# A nanobody interface on an ArsR/SmtB family transcription factor

A tyrosine on a helix, with one arginine beside it and another on a nearby strand, was the most distinctive residue of this site. The target was an ArsR/SmtB family transcription factor from Caldimonas, possibly a single domain of it, and the binder was a nanobody. All structures and outcomes described here were predicted, and no binding measurements contributed.

Target sequence: MSETRTDLAQHDAQLVFEQAAELFGLLAAPMRLRIISELCEGERNVSQLLERTGATQANMSQHLAMLYRAGVLTRRRDGSQVYYRLGDRRLAGLCRTLCTDVAAGLHASVPRDP

Starting nanobody: EVQLAESGGGLVEPGGSLRLSCAASGRTSGIFMMGWGRQAPGKQRELVATISTIGITYYVDSVKGRFTISRDNAKNTVYLQMNSLKPEDTAVYYCNAERDIGEGDFEDSWGQGTQVTVSS

Structure prediction before any mutation:
Amino acid sequence: MSETRTDLAQHDAQLVFEQAAELFGLLAAPMRLRIISELCEGERNVSQLLERTGATQANMSQHLAMLYRAGVLTRRRDGSQVYYRLGDRRLAGLCRTLCTDVAAGLHASVPRDP
Amino acid sequence: EVQLAESGGGLVEPGGSLRLSCAASGRTSGIFMMGWGRQAPGKQRELVATISTIGITYYVDSVKGRFTISRDNAKNTVYLQMNSLKPEDTAVYYCNAERDIGEGDFEDSWGQGTQVTVSS
């Protein structure tokens, strides 16, 4: 049975806010922002991510599972290695924009040379 | 076990369109990701598009702007709208579902595939 246009529009709007809230929750962890940043230039396996972030394996596995389950990351297996990469580059772009703005604010608080 | 039923493949001319659909049945609780992979003759299967239950999508670069994935979570059904088809898109397209089976373990399921052929 096909829904009316009004019902579909209300359904879509509700889904938008629910999905946006889930996405913001994913970004509400410094380690997950760091993982997204580390994957901007290409895929990495778990050992490479551990090396670059300094996280424990258990902590990294937890964050990777959260990002993967949400669809932020995709993965492929190559032998015994699992490689992760960004699936949704729009989210990475949002994160980069926000982090760039935060960094700019930190620089603006530094006295300028006369 | 998750059972995946693909439909919508066929023969189409370059520039044409096809819409694939895939319904999951059986042990569908815990499905968090649905999508499509494809395998051309003599090549490895590649992931084409995925969509999570919260609507985050992934597309391989070669199909961005031409393919659109969508999902009906209530029906455990995923769709792939394929526009501006090219001969390079010729492949068997496989439906994929990934299920959270608990304790941090995930289970992949793949359909039997549907042939898409793009030729003049």

In each round, a script made one or more swaps in the template, the best design up to that point, and the variant was compared with it. Swaps were always in the binder, whose numbering runs sequentially and follows no antibody scheme.

## CDR2 and the turn after the target helix

In round 1, with Y to N at position 58, the predicted binding outlook was strongly positive. This CDR2 tyrosine had rested against target T74 and G87. Asparagine kept that packing and added hydrogen bonds to the backbone of target G71 and D88. Its short amide can both donate and accept hydrogen bonds, which probably suited the exposed backbone of these loops. The variant became the template.

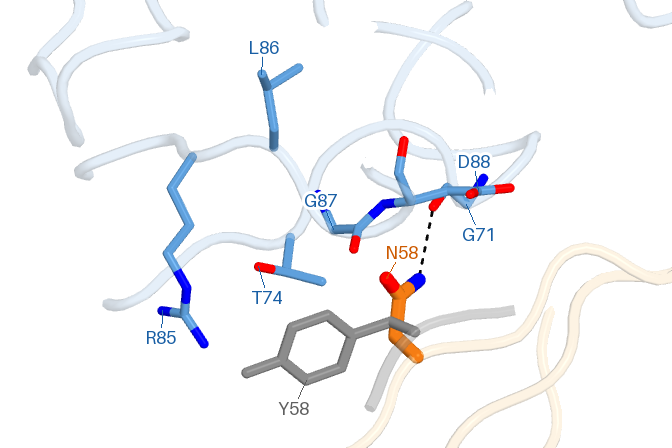
Y to N at binder position 58 near target G71, T74, G87 and D88, with the old side chain gray, the new one orange and target residues blue. Dashes in these pictures mark polar contacts in a single prediction; the text counts only contacts that most of the models share.

The round 2 variant, S to R at position 52, was predicted to bind more loosely than the template. This CDR2 serine had packed on target A70 and hydrogen-bonded to its backbone. Arginine reached the backbone of target Y68, R69 and L73 instead. Binder N58 gained a backbone bond to target G87, but binder F106 lost its packing on target R69. The added bonds may not have offset the cost of burying a long, charged side chain.

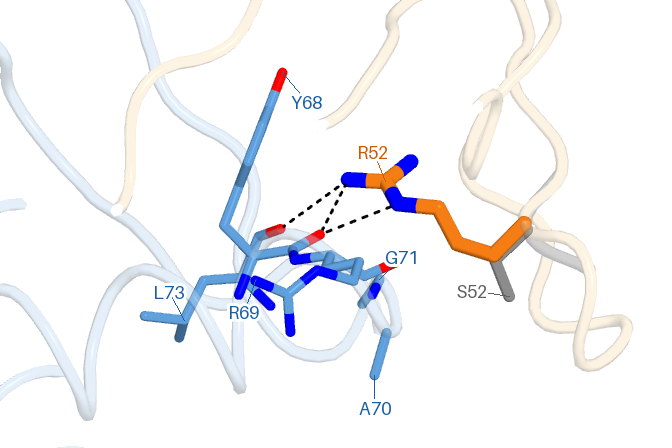
S to R at binder position 52, with target Y68, R69, A70, G71 and L73.

Round 3 made one swap, T to A at position 57, and the computed outcome for binding was essentially no change. Neither side chain at this CDR2 position touched the target consistently, so trimming it presumably cost little. The template was kept.

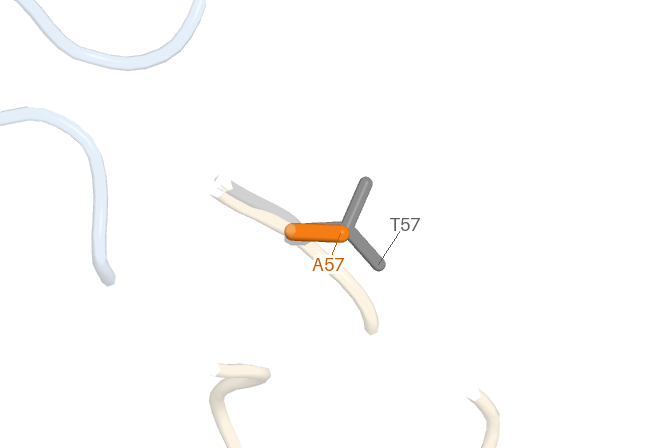
T to A at binder position 57, with no target residue close enough to be drawn.

In round 4, introducing G to N at position 30, M to R at 33, N to Y at 58 and G to S at 102 was predicted to lower binding. Positions 30 and 102 stayed clear of the target. In CDR1, R33 hydrogen-bonded to the backbone of target Y68 and L73, where methionine had made only glancing contact. However, Y58 gave up the asparagine's backbone bonds, and binder S52 and F106 lost some packing. Undoing round 1 plausibly accounted for the decline, although the other swaps may have contributed.

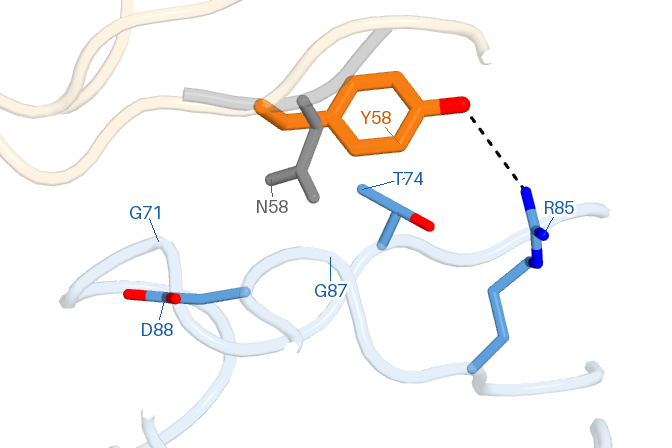
N to Y at binder position 58, with target G71, T74, R85, G87 and D88.

In round 5, with S to Y at position 52, the predicted outlook was strongly negative. The ring lay against target R69, A70 and G71, but the serine's hydrogen bond disappeared and binder N58 lost its packing on target T74. Together with round 2, this suggested little room for a large side chain here.

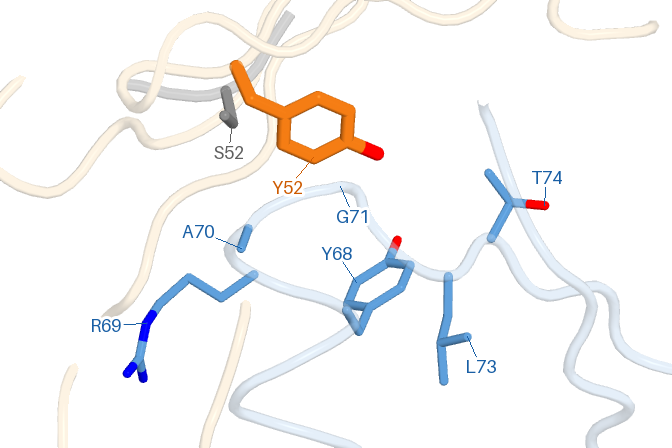
S to Y at binder position 52, with target Y68, R69, A70, G71, L73 and T74.

The round 6 variant, I to L at position 54, was predicted to bind on par with the template and was not adopted. Both CDR2 side chains packed on target E22 and A70. The two isomers offer similar hydrophobic bulk, and this patch seemed indifferent to where the chain branched.

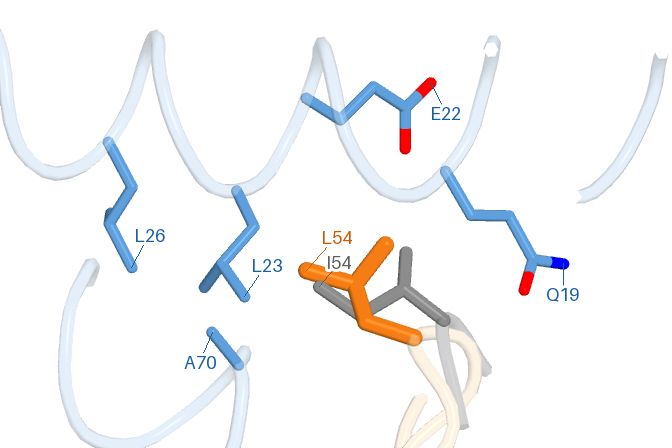
I to L at binder position 54, with target Q19, E22, L23, L26 and A70.

## The CDR loops around target Y68, R69 and R75

Round 7 combined F to M at position 32, G to N at 55, I to L at 56 and D to E at 100, and the computed outcome was a steep decline. In the template, F32 of CDR1 lay on target Y68 and R69, and G55 grazed target Q19. Binder I56 packed on target L23, G71 and D88, while D100 of CDR3 formed a salt bridge with target R69. The variant could not be placed reliably on the target, so no new contacts could be read and no single swap blamed.

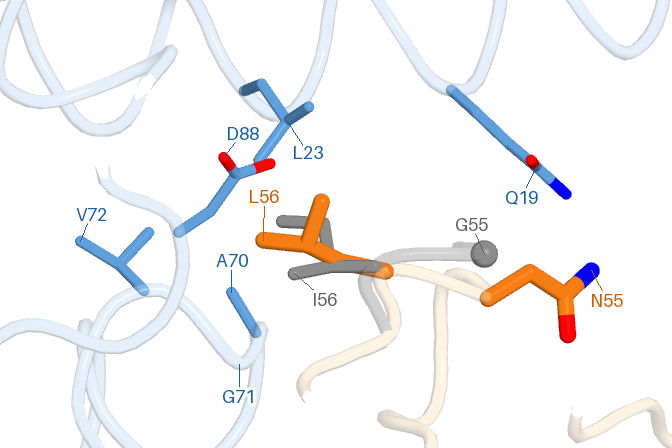
I to L at binder position 56 and G to N at 55, with target Q19, L23, A70, G71, V72 and D88.

In round 8, introducing F to V at position 32, I to Q at 56, N to L at 58 and E to D at 98 was predicted to lower binding sharply. Again no dependable binding mode emerged. The swaps removed an aromatic ring, made a hydrophobic contact polar and replaced the amide that bonded to the target backbone. They also shortened E98 of CDR3, which had packed on target Y68, hydrogen-bonded to it and paired with target R75. Any of these could have mattered.

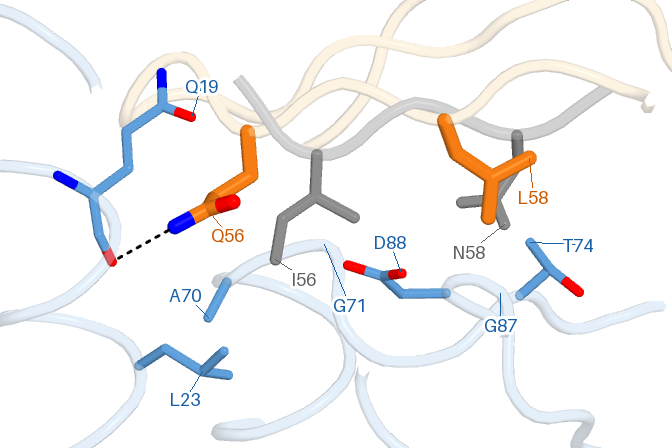
I to Q at binder position 56 and N to L at 58, with target Q19, L23, A70, G71, T74, G87 and D88.

In round 9, with E to Y at position 98 alone, the predicted outlook was strongly negative, and the binder's placement became uncertain. Glutamate could accept a hydrogen bond from target Y68 while countering the charge of target R75. A bulky, neutral ring was probably unable to fill that role.

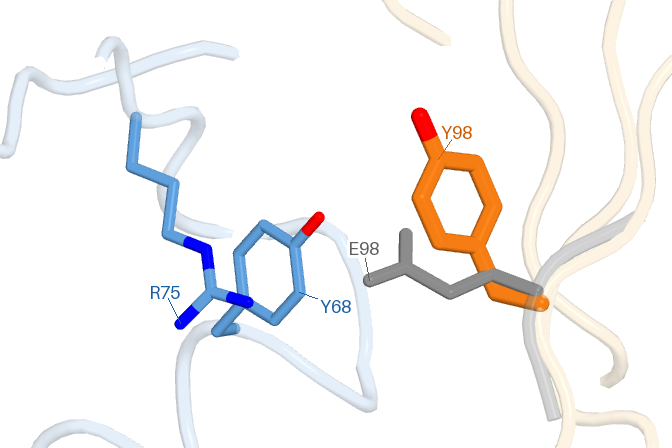
E to Y at binder position 98, laid onto the earlier design's pose, with target Y68 and R75.

The round 10 variant carried I to L at position 54, D to A at 100, F to D at 106 and D to E at 108, and was predicted to bind more tightly than the template. L54 packed as before, and position 108 stayed away from the target. A100 gave up the salt bridge to target R69. Meanwhile, D106 exchanged the phenylalanine's packing on target Y68, R69 and R75 for salt bridges to both arginines. Moving the negative charge along CDR3 to a place between them was a plausible cause, though it was not tested alone. All four swaps entered the template.

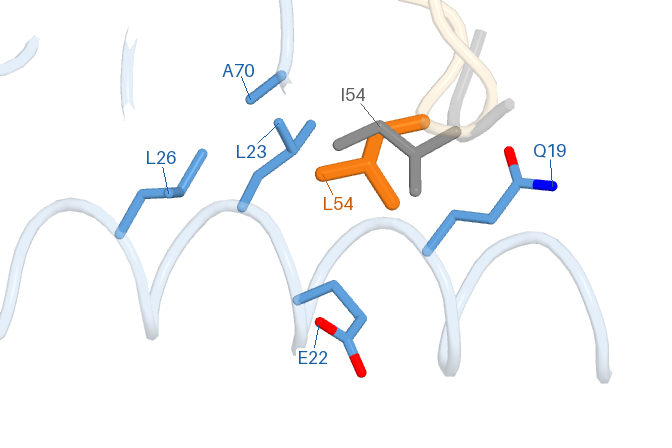
I to L at binder position 54, with target Q19, E22, L23, L26 and A70.

Round 11 repeated E to Y at position 98 on the new template, and the computed outcome was a steep decline. The variant had no convincing placement. In this template, E98 packed on and hydrogen-bonded to target Y68 without a steady salt bridge to target R75. Its fit against the tyrosine therefore seemed to matter in its own right.

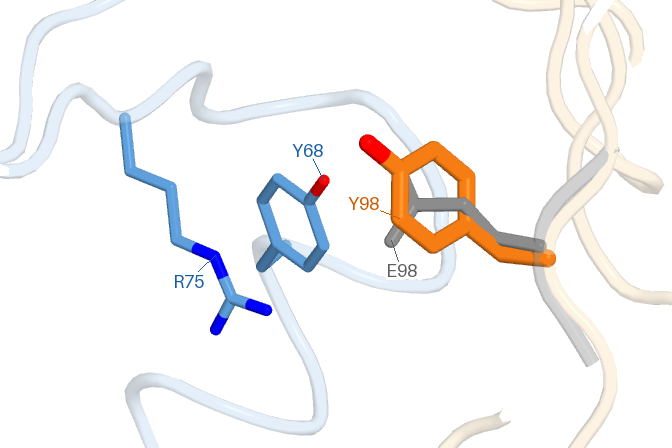
E to Y at binder position 98, laid onto the earlier design's pose, with target Y68 and R75.

## CDR3 along the target helix, and the flanking loops

In round 12, introducing G to S at position 102 was predicted to leave binding intact. Both residues hydrogen-bonded to target R69 through their own backbone, so a small side chain probably made little difference. Glycine stayed in the template.

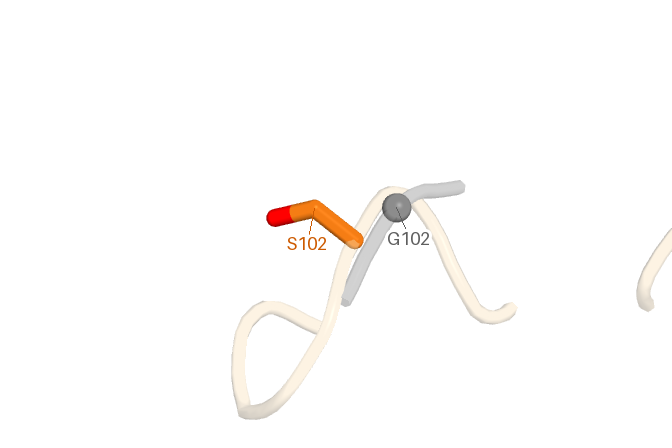
G to S at binder position 102, with no target residue close enough to be drawn.

In round 13, with T to N at position 57, G to Y at 104, D to Y at 105 and D to W at 106, the predicted outlook was negative. N57 only brushed target D88, and position 105 remained marginal to target R69. Y104 reached target S61 and Q62, and the backbone of binder E103 gained a bond to target R69. W106 covered target A65, Y68 and R75 but forfeited the aspartate's salt bridges. Aromatic packing apparently did not make up for the lost negative charge.

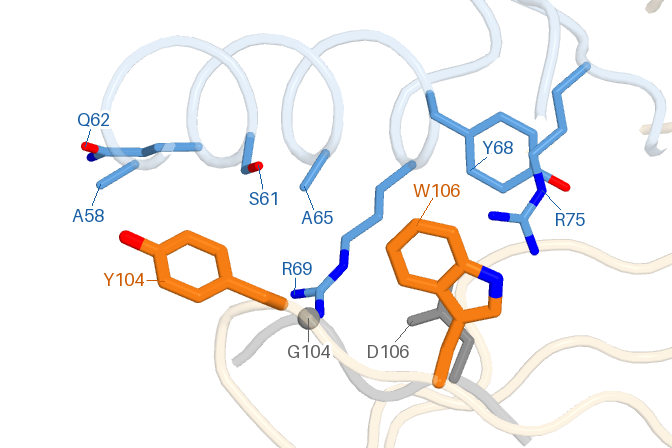
D to W at binder position 106 and G to Y at 104, with target A58, S61, Q62, A65, Y68, R69 and R75.

The round 14 variant had F to Y at position 32, T to R at 53, N to Y at 58 and D to Y at 106, and was predicted to bind far more loosely than the template. Y32 preserved the packing on target Y68 and R69, and R53 found a salt bridge with target E22. However, the binder shifted, and Y58 and Y106 only skimmed the target. Losing the backbone bonds at 58 and the salt bridges at 106 together probably outweighed the new charge pair.

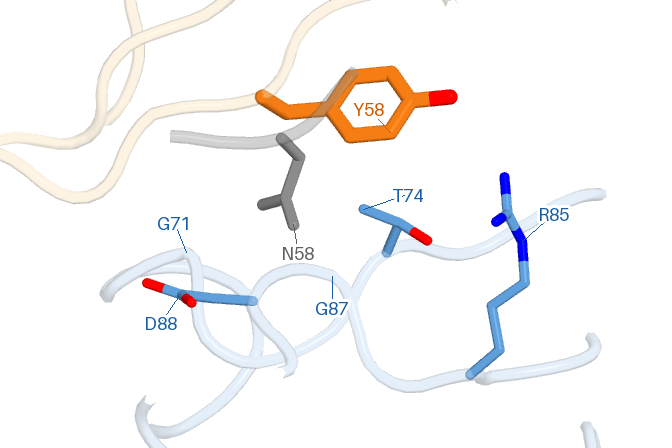
N to Y at binder position 58, with target G71, T74, R85, G87 and D88.

Round 15 made one swap, G to T at position 104, and the computed outcome was an improvement. Glycine had hardly met target R69, whereas threonine packed on target S61 and A65. The backbone of binder E103 also gained a hydrogen bond to target R69. A compact, branched side chain may have fitted against the helix while steadying a flexible loop. T104 was carried forward.

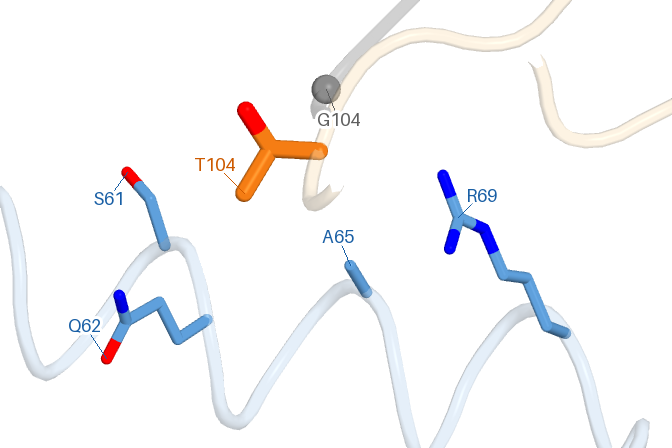
G to T at binder position 104, with target S61, Q62, A65 and R69.

In round 16, introducing S to T at position 52, E to Q at 98, G to I at 102 and D to E at 106 was predicted to lower binding sharply. No trustworthy arrangement of the complex was found. The swaps added bulk beside target A70, neutralized the partner of target Y68 and R75, put a branched residue in the loop bonding to target R69, and lengthened the acid between the arginines. Three were chemically conservative, but their separate effects could not be resolved.

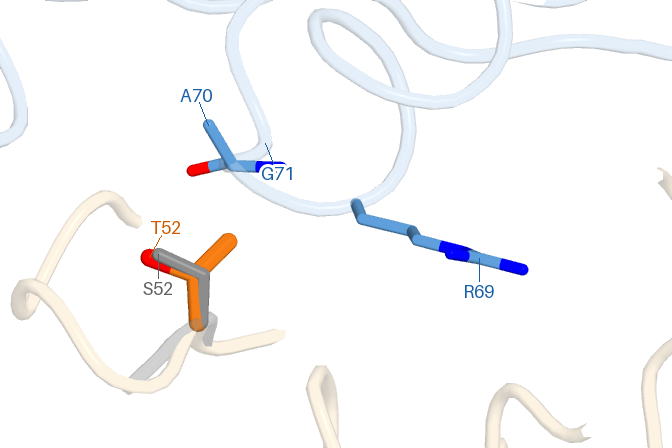
S to T at binder position 52, laid onto the earlier design's pose, with target R69, A70 and G71.

In round 17, with L to H at position 54, T to M at 104, D to Q at 105 and D to W at 106, the predicted outlook was strongly negative. H54 added a hydrogen bond to target Q19 and packing on target L23, while M104 traded target A65 for Q62. Q105 lost the aspartate's backbone bond to target R69, and W106 again replaced salt bridges with packing. Binder E98 also lost its pairing with target R75, and A100 its packing on target R69. The weakened hold on the arginines was the likeliest explanation.

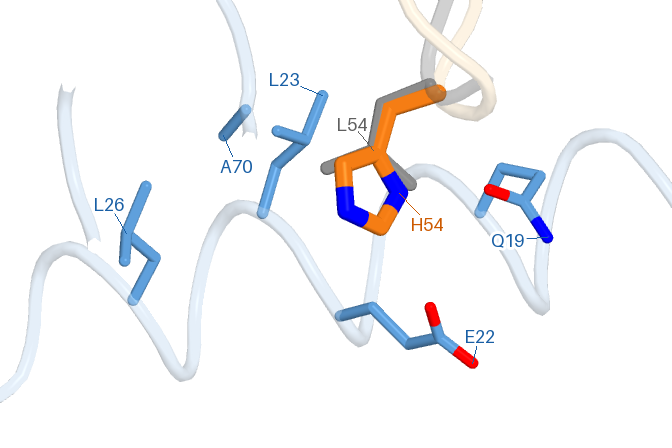
L to H at binder position 54, with target Q19, E22, L23, L26 and A70.

The round 18 variant, F to A at position 32, was predicted to bind more loosely than the template. Phenylalanine had packed on target Y68 and R69, whereas alanine reached only R69. The ring's contact with the tyrosine thus appeared to contribute.

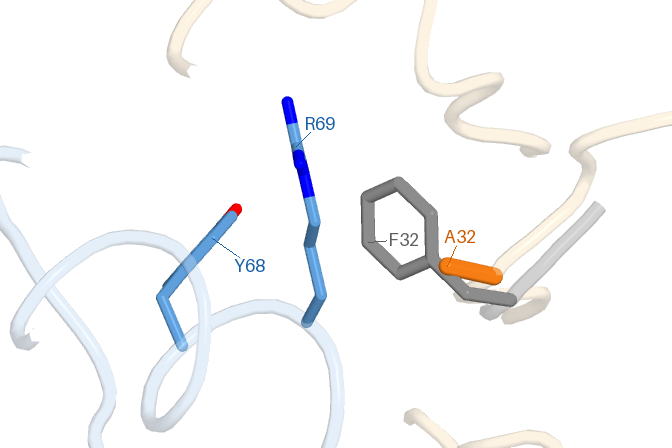
F to A at binder position 32, with target Y68 and R69.

## The interface as a whole

The best design came from round 15. It differed from the start by I to L at position 54, Y to N at 58, D to A at 100, G to T at 104, F to D at 106 and D to E at 108. It was predicted to bind far better than the starting nanobody, although confidence in its modelled interface was only moderate.

Final nanobody: EVQLAESGGGLVEPGGSLRLSCAASGRTSGIFMMGWGRQAPGKQRELVATISTLGITNYVDSVKGRFTISRDNAKNTVYLQMNSLKPEDTAVYYCNAERAIGETDDEESWGQGTQVTVSS

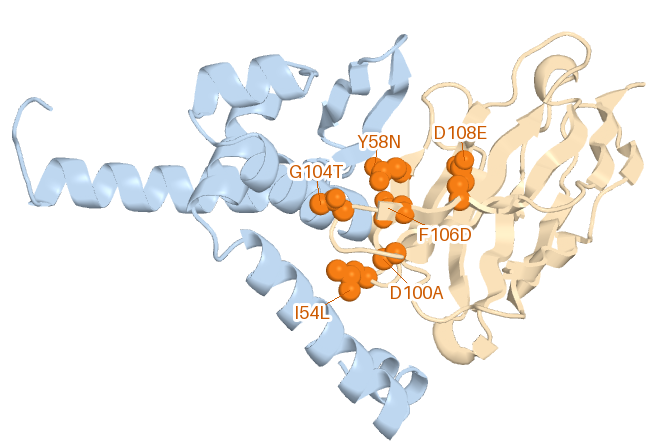
The whole final complex, with the target pale blue, the binder pale orange and side chains that differ from the start shown as orange spheres.

The predictions favored a binder that surrounded target Y68, R69 and R75 with an aromatic ring at position 32, glutamate at 98 and aspartate at 106, the last supported only by combined swaps. The CDR3 backbone at 102, 103 and 105 supplied further hydrogen bonds to target R69, and threonine at 104 rested on the helix. In CDR2, they favored short polar side chains that bonded to the target backbone, serine at 52 and asparagine at 58. Aliphatic residues at 54 and 56 provided packing beside them, with isoleucine and leucine equally acceptable at 54.

The predictions argued against large side chains at 52, tyrosine at 58 or 98, and alanine at 32. Variants that put an aromatic ring in place of the aspartate at 106 also fared poorly, always alongside other swaps. Overall, the models favored well-placed hydrogen bonds and negative charge near the target's arginines over added bulk.